# Changes to a minibinder against a Vigna J domain-containing protein

The target is a J domain-containing protein from Vigna, or possibly one domain of it.

Target sequence: MFARRNAEEKFKQGNIKGAITCATMAKTLDPKVDGIDETILAYKIHRAVMKKRGNGTTNWYKVLGIRKGFEDDIENIKMQRNKLVVMLNPTKNASVATWGAFRLIYEAWAQLSDPNYQNVNLRRKMRPRRNKITKSACVRCRKWC

Starting binder: MSELEEFNEFIKKLYEERKEHFDKILKLYAENKDSSEELDKYVDEYLEKIKKPFEEYDEKKKQ

Computed backbone of the complex, before any changes:
Amino acid sequence: MFARRNAEEKFKQGNIKGAITCATMAKTLDPKVDGIDETILAYKIHRAVMKKRGNGTTNWYKVLGIRKGFEDDIENIKMQRNKLVVMLNPTKNASVATWGAFRLIYEAWAQLSDPNYQNVNLRRKMRPRRNKITKSACVRCRKWC
Amino acid sequence: MSELEEFNEFIKKLYEERKEHFDKILKLYAENKDSSEELDKYVDEYLEKIKKPFEEYDEKKKQ
């Protein structure tokens, strides 16, 4: 009881990582709590949007929970979309985060179904993130940026 | 907190006006948890139907 309520307060305060931690603890203590899976999912979707790429853009594949390397698997993307549309059912009212999470998956699909987005995003995904860390041969930026 | 309440009411109304369509999606999903052509079609149509309401809501909030 307290862990779930504490998670919701952390979310309202903008501490999404803390909200996920507390909600996961609540699920561990009582896995049968109604709406806990949907609540954790909603928090994770909000966190995915907060974790912008280095260029300030949102990784919409991550918002839908698409694993790295599977961005061209349209059938898997549709499976995730359908699952999220069902799980974020507004009538459950599992968490204040659920309504915003539904908007975010709607936006993610709108972006991912745009052919221009797929072309740009695939090129970014082909460049390893380690190249950006290694490209900072200027090690100081990695430490202090 | 009226902005959060206003948004929640928008989403609730958006859903209630299309409840029969969403209930069909729920039924199809329960019958075919994997992606199916029929399920994909109903989800495509639902998301397309809510596009204009979202655009109108966003325009109203910018004023």

All structures and binding effects described here are computed predictions, and none has been measured.

Step 1. The paired changes p.Tyr15Ser/p.Lys51Trp alter both binder helices. Tyr15 rests on the target's Pro90 and Thr91, while Lys51 only grazes its Tyr106. The predicted effect is negative, and the starting binder remains the working design. Ser15 hydrogen-bonds to the backbone of target Pro90 and touches Trp99, and Trp51 meets target Arg103. The binder also shifts, taking its Phe7 and Asn8 off target Trp99. Either change could be responsible.

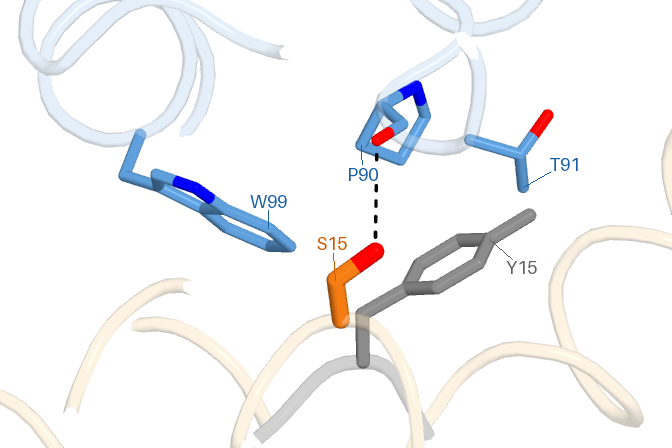
The p.Tyr15Ser site near target Pro90, Thr91 and Trp99, with the old binder laid onto the new pose, the old side chain gray, the new one orange and target residues blue. Throughout, dashed lines are the polar contacts of just the one model drawn; the text counts only contacts that most of the models share.

Step 2. In the loop between the binder's helices, p.Asp34Gly removes a side chain that brushes target Met79. The predicted effect is neutral, and Asp34 stays. Glycine makes only glancing contact with target Met79 and Asn82, so the carboxylate seems to contribute little.

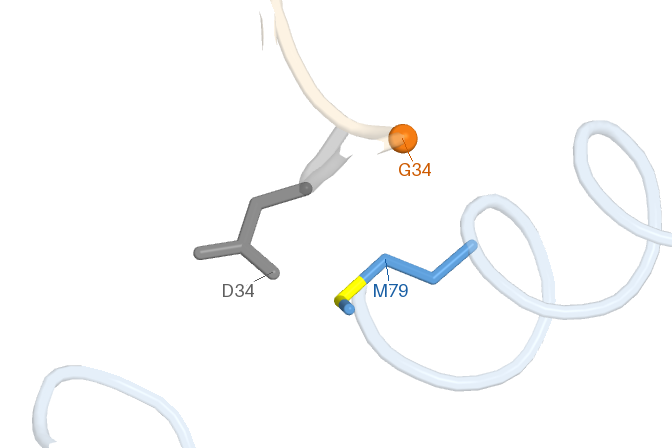
The p.Asp34Gly change beside target Met79.

Step 3. The change p.Tyr57Lys replaces a ring in the second helix that lies just within reach of target Arg103. It is expected to hurt and is dropped. Lys57 finds no lasting partner, and binder Phe7 and Asn8 leave target Trp99, although some contacts form elsewhere. A positive charge may be unwelcome near the arginine, or the tyrosine may have supported the binder's own fold.

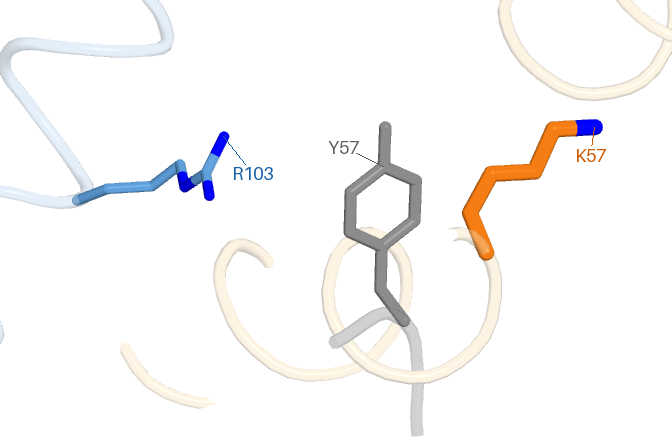
The p.Tyr57Lys change with target Arg103.

Step 4. Tyr29, late in the first helix, lies against the target's Lys83 and Val86, and p.Tyr29Ile exchanges it for a shorter, branched residue. The variant is far inferior by the computed score, so tyrosine stays. Isoleucine keeps the Val86 contact but loses Lys83. An aromatic ring can cover both a valine and the hydrocarbon stem of a lysine, and that reach probably matters here.

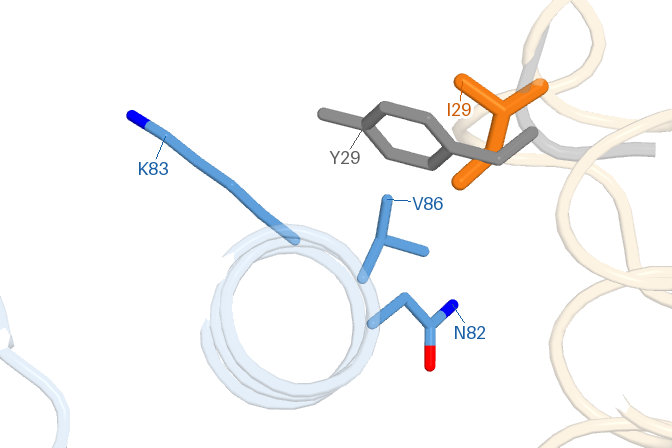
The p.Tyr29Ile change with target Asn82, Lys83 and Val86.

Step 5. The pair p.Tyr29Ile/p.Leu47Ile repeats that substitution and also alters Leu47, which nestles against target Arg81, Tyr106 and Trp109. The predicted effect is strongly negative, and neither change is kept. The binder cannot be placed reliably, so there are no new contacts to interpret. Since p.Tyr29Ile is already costly alone, the share due to p.Leu47Ile is unknown.

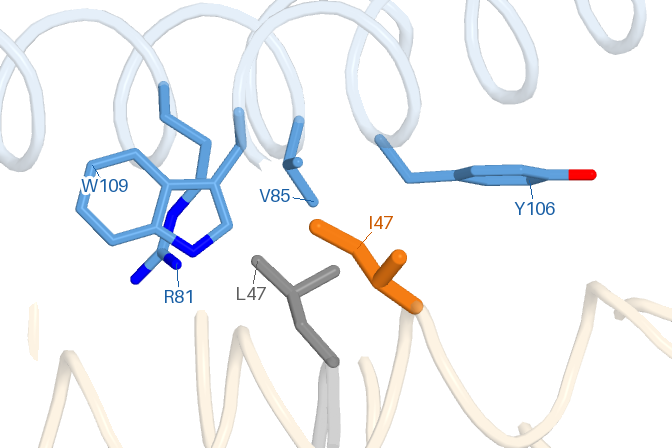
The p.Leu47Ile site with target Arg81, Val85, Tyr106 and Trp109.

Step 6. With p.Phe7Tyr, a hydroxyl is added to a ring that sits on target Trp99 and Arg103. The computed score is about level, and the working design stands. The pose shifts so that Tyr7 meets target Val96, while binder Leu14 and Tyr15 take up contact with Trp99. The first helix appears to have more than one comparable way of covering this surface.

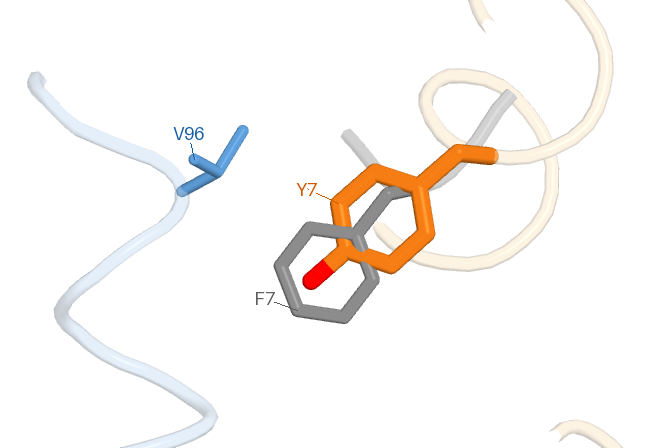
The p.Phe7Tyr change by target Val96, with the old binder laid onto the new pose.

Step 7. Two side chains shrink in p.Ile25Val/p.Tyr29Val. Ile25 skims target Val86, and Tyr29 spans that residue and Lys83. Together the changes are expected to hurt badly, and both are discarded. Val25 still skims Val86 and Val29 leans on it, but the Lys83 contact is gone, and binder Ile11 leaves target Pro90. The result fits a need for a large ring at position 29, though p.Ile25Val may add to the loss.

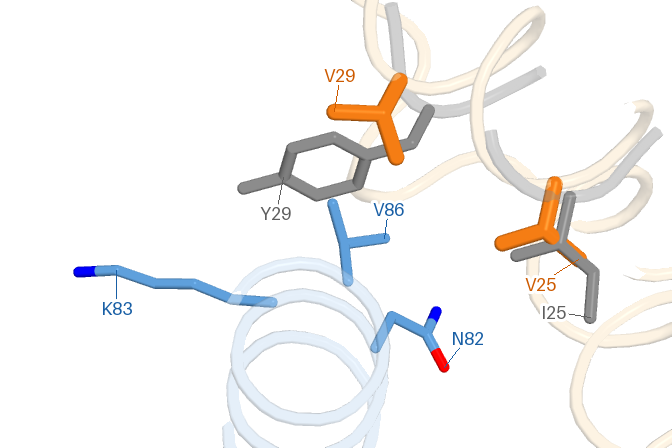
The p.Ile25Val/p.Tyr29Val changes with target Asn82, Lys83 and Val86.

Step 8. The change p.Asp40Ser concerns an aspartate that touches target Lys78, makes a backbone hydrogen bond with Arg81, hydrogen-bonds to Asn82 and lies near the like charge of Glu75. It is expected neither to help nor to hurt, and is not adopted. Serine keeps both hydrogen bonds. Relief from repulsion by Glu75 may offset the lost contact with Lys78.

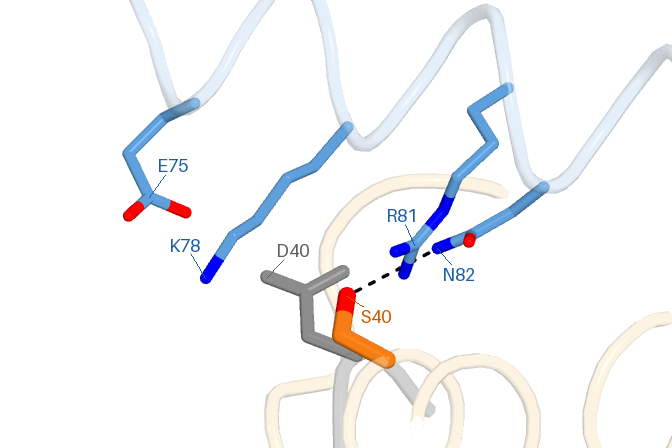
The p.Asp40Ser change among target Glu75, Lys78, Arg81 and Asn82.

Step 9. Near the binder's amino terminus, p.Leu4Glu puts an acid in place of a leucine with no regular target contact. The predicted effect is positive, and this variant becomes the working design. Glu4 forms a salt bridge with target Lys12. The likely benefit is that an idle hydrophobic group gives way to a charge complementing the edge of the site.

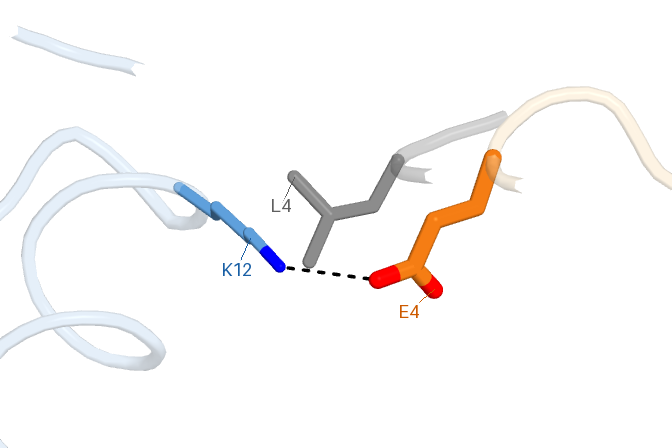
The p.Leu4Glu change by target Lys12, with the old binder laid onto the new pose.

Step 10. In the working design, Ile50 lies on target Trp99 and Phe102, and p.Ile50Val shortens it by one carbon. The two versions are about equal by the computed score, so isoleucine remains. Val50 rests on target Tyr106 instead, and binder Phe7 picks up target Gly100. This cluster of aromatic rings seems to accommodate either aliphatic residue.

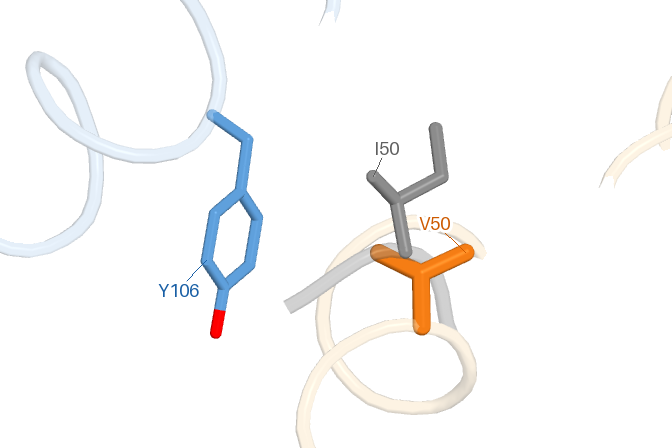
The p.Ile50Val change by target Tyr106, with the old binder laid onto the new pose.

Step 11. The change p.Tyr46Val removes a ring that sits against target Phe102. Predicted binding suffers greatly, and the change is set aside. Val46 makes no lasting contact with the target. Binder Phe22 now reaches Phe102 but gives up target Asn89. Valine probably leaves a gap that such rearrangement cannot fill, and it is also a modest helix former.

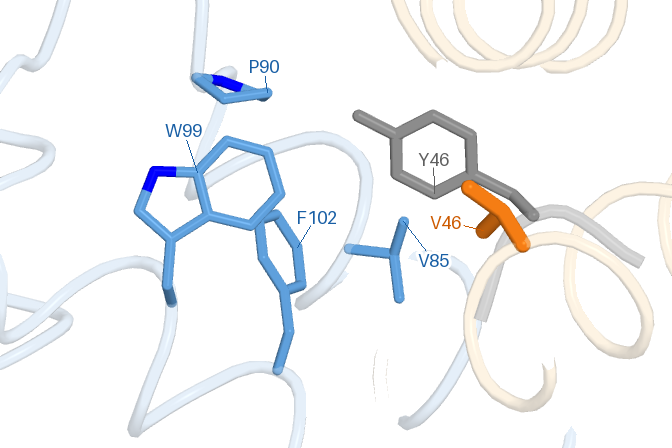
The p.Tyr46Val change with target Val85, Pro90, Trp99 and Phe102.

Step 12. The pair p.Ile11Leu/p.Lys61Met alters Ile11, which touches target Trp99, and Lys61, which has no settled target contact. The variant is superior by the computed score, and both changes enter the working design. Leu11 reaches target Val96 as well as Trp99, while Met61 still has no partner. Leucine's different branching and greater helix propensity offer a plausible explanation, but the two changes are not tested separately.

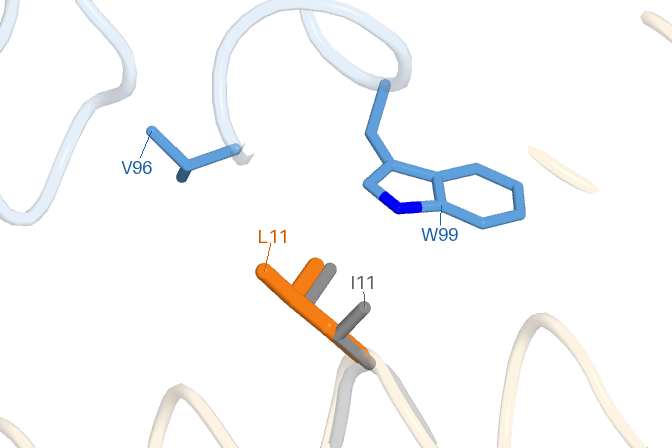
The p.Ile11Leu site with target Val96 and Trp99, the old binder laid onto the new pose.

Step 13. The change p.Phe7Tyr returns in the updated binder, where Phe7 contacts target Val96 and Trp144. No appreciable effect is predicted, and phenylalanine stays. Tyr7 keeps Val96 but not Trp144, and binder Tyr15 gains target Lys92. As in step 6, the hydroxyl seems tolerated without adding anything useful.

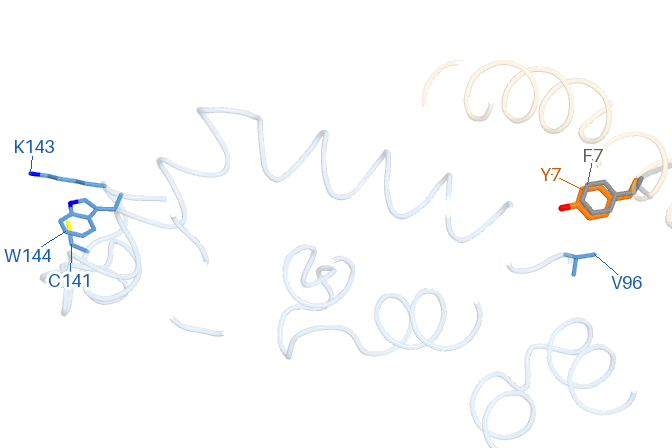
The p.Phe7Tyr change with target Val96, Cys141, Lys143 and Trp144.

Step 14. Two glutamines enter the first helix with p.Glu5Gln/p.Leu14Gln. Glu5 has no regular target partner, whereas Leu14 lies on target Trp99. The predicted effect is markedly negative, so the pair is rejected. Neither glutamine holds a target contact, and binder Leu26 and Phe54 lose target Val86 and Arg103, respectively. Replacing nonpolar cover on the tryptophan with a polar amide is the likelier cause, although a role for p.Glu5Gln cannot be excluded.

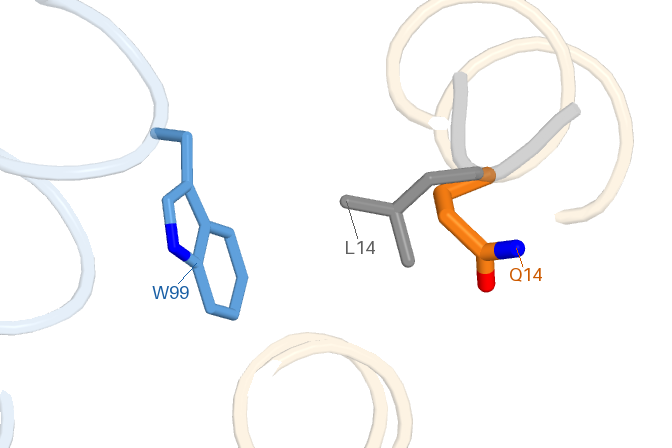
The p.Leu14Gln site beside target Trp99.

Step 15. Asp58 forms a salt bridge with target Arg103, and p.Asp58Glu lengthens it by one methylene. The computed score hardly moves, leaving the working design as it is. Glu58 makes the same bridge, presumably because the flexible arginine can meet an acid of either length.

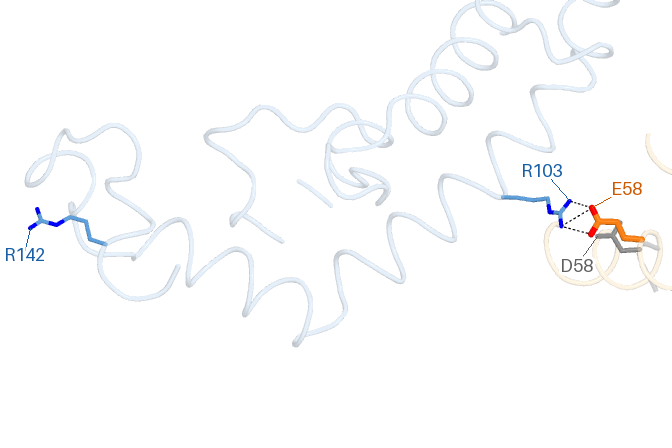
The p.Asp58Glu change with target Arg103 and Arg142.

Step 16. In the middle of the second helix, p.Glu48Pro replaces a glutamate that both touches and hydrogen-bonds to target Tyr106. This is expected to hurt severely and is not retained. Pro48 still touches the ring but makes no hydrogen bond to it, and binder Val43 loses target Asn82 and Val85. Proline lacks the backbone amide hydrogen that a helix needs, so it probably distorts a stretch carrying several contact residues.

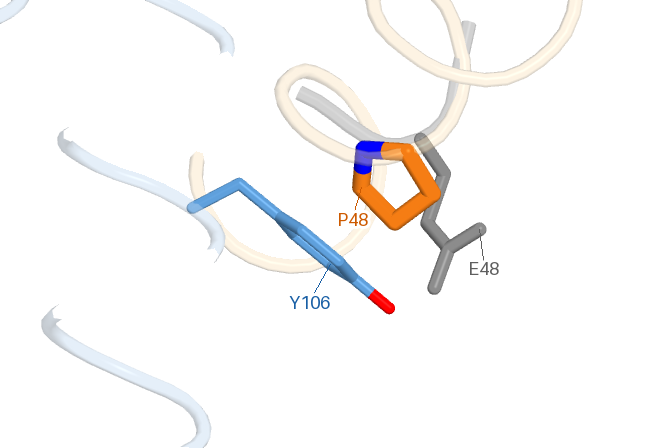
The p.Glu48Pro change beside target Tyr106.

Step 17. The change p.Phe22Trp enlarges a ring seated among target Val85, Val86, Asn89 and Pro90. By the computed score the variant is much inferior, and Phe22 is kept. Trp22 loses Val86 and the pose shifts, with binder Phe7 and Leu11 leaving target Val96 and Leu14 leaving Trp99. Phe7 and Asn8 move onto Trp99 instead. The indole seems too bulky to fit without displacing the first helix.

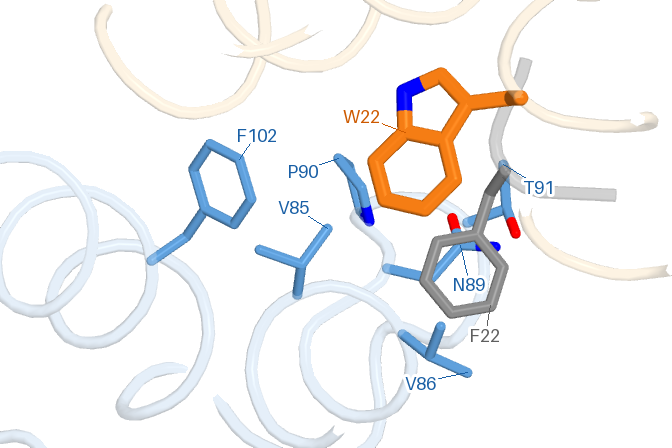
The p.Phe22Trp change with target Val85, Val86, Asn89, Pro90, Thr91 and Phe102.

Step 18. Within the second helix, p.Pro53Ser replaces a proline that makes no sustained contact with the target. The change is expected to help and joins the working design. Ser53 has no target partner either. Binder Tyr15 gains target Lys92 and Tyr46 gains Val85, while the hydrogen bond from Glu48 to target Tyr106 and the salt bridge from Asp58 to target Arg103 disappear. These exchanges do not clearly explain the gain, which may come from restoring a backbone amide hydrogen to the helix.

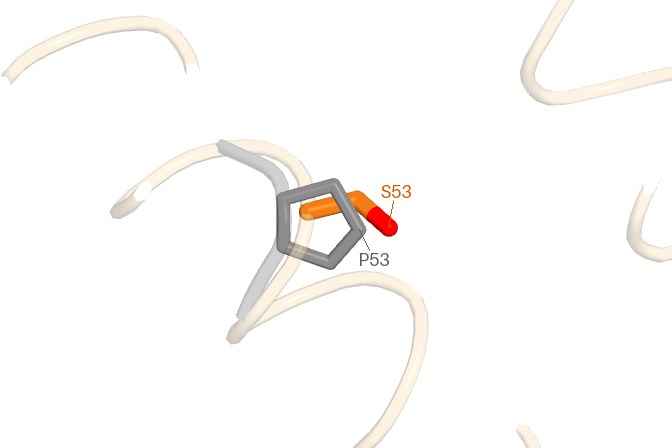
The p.Pro53Ser change, with no target residue near enough to be drawn.

The best design overall carries p.Leu4Glu/p.Ile11Leu/p.Pro53Ser/p.Lys61Met. It is far superior to the starting binder by the computed score, and its interface is predicted with confidence.

Final binder: MSEEEEFNEFLKKLYEERKEHFDKILKLYAENKDSSEELDKYVDEYLEKIKKSFEEYDEKMKQ

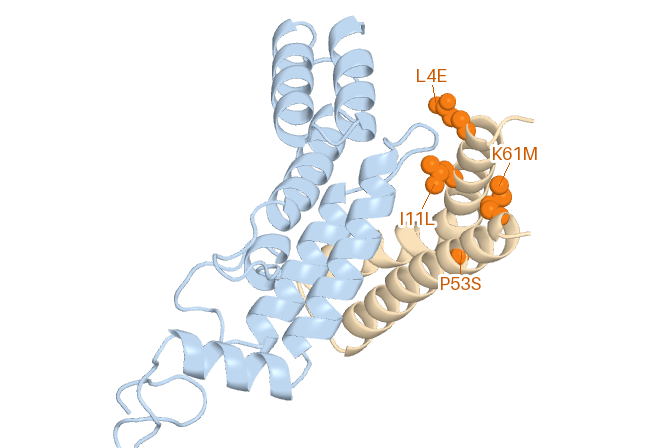
The whole final complex, with the target pale blue, the binder pale orange and the side chains that differ from the start shown as orange spheres.

The predictions favor two regular helices that cover the target's nonpolar surface with well-sized side chains. On the binder's first helix, they favor tyrosine at 29 across target Lys83 and Val86, and phenylalanine at 22 against target Val85, Val86, Asn89 and Pro90. Leucines at 11 and 14 cover target Trp99, and Tyr15 lies along the target loop from Pro90 to Lys92, though these three positions were altered only in paired changes. On the second helix, the predictions favor the ring of Tyr46 against target Phe102. Binder Leu47, Ile50 and Phe54 complete the modelled packing around target Trp99, Phe102, Arg103 and Tyr106.

Around this core, an acid at binder position 4 is favored for pairing with target Lys12, and binder Asp40 and Asp44 meet target Lys78 and Arg81. There is latitude elsewhere in the binder: position 7 accepts either phenylalanine or tyrosine, 34 glycine, 40 serine, 50 valine and 58 either acid. The predictions argue against small branched residues at 29 or 46, tryptophan at 22, lysine at 57, probably a polar residue at 14, and proline within the second helix at 48 or 53.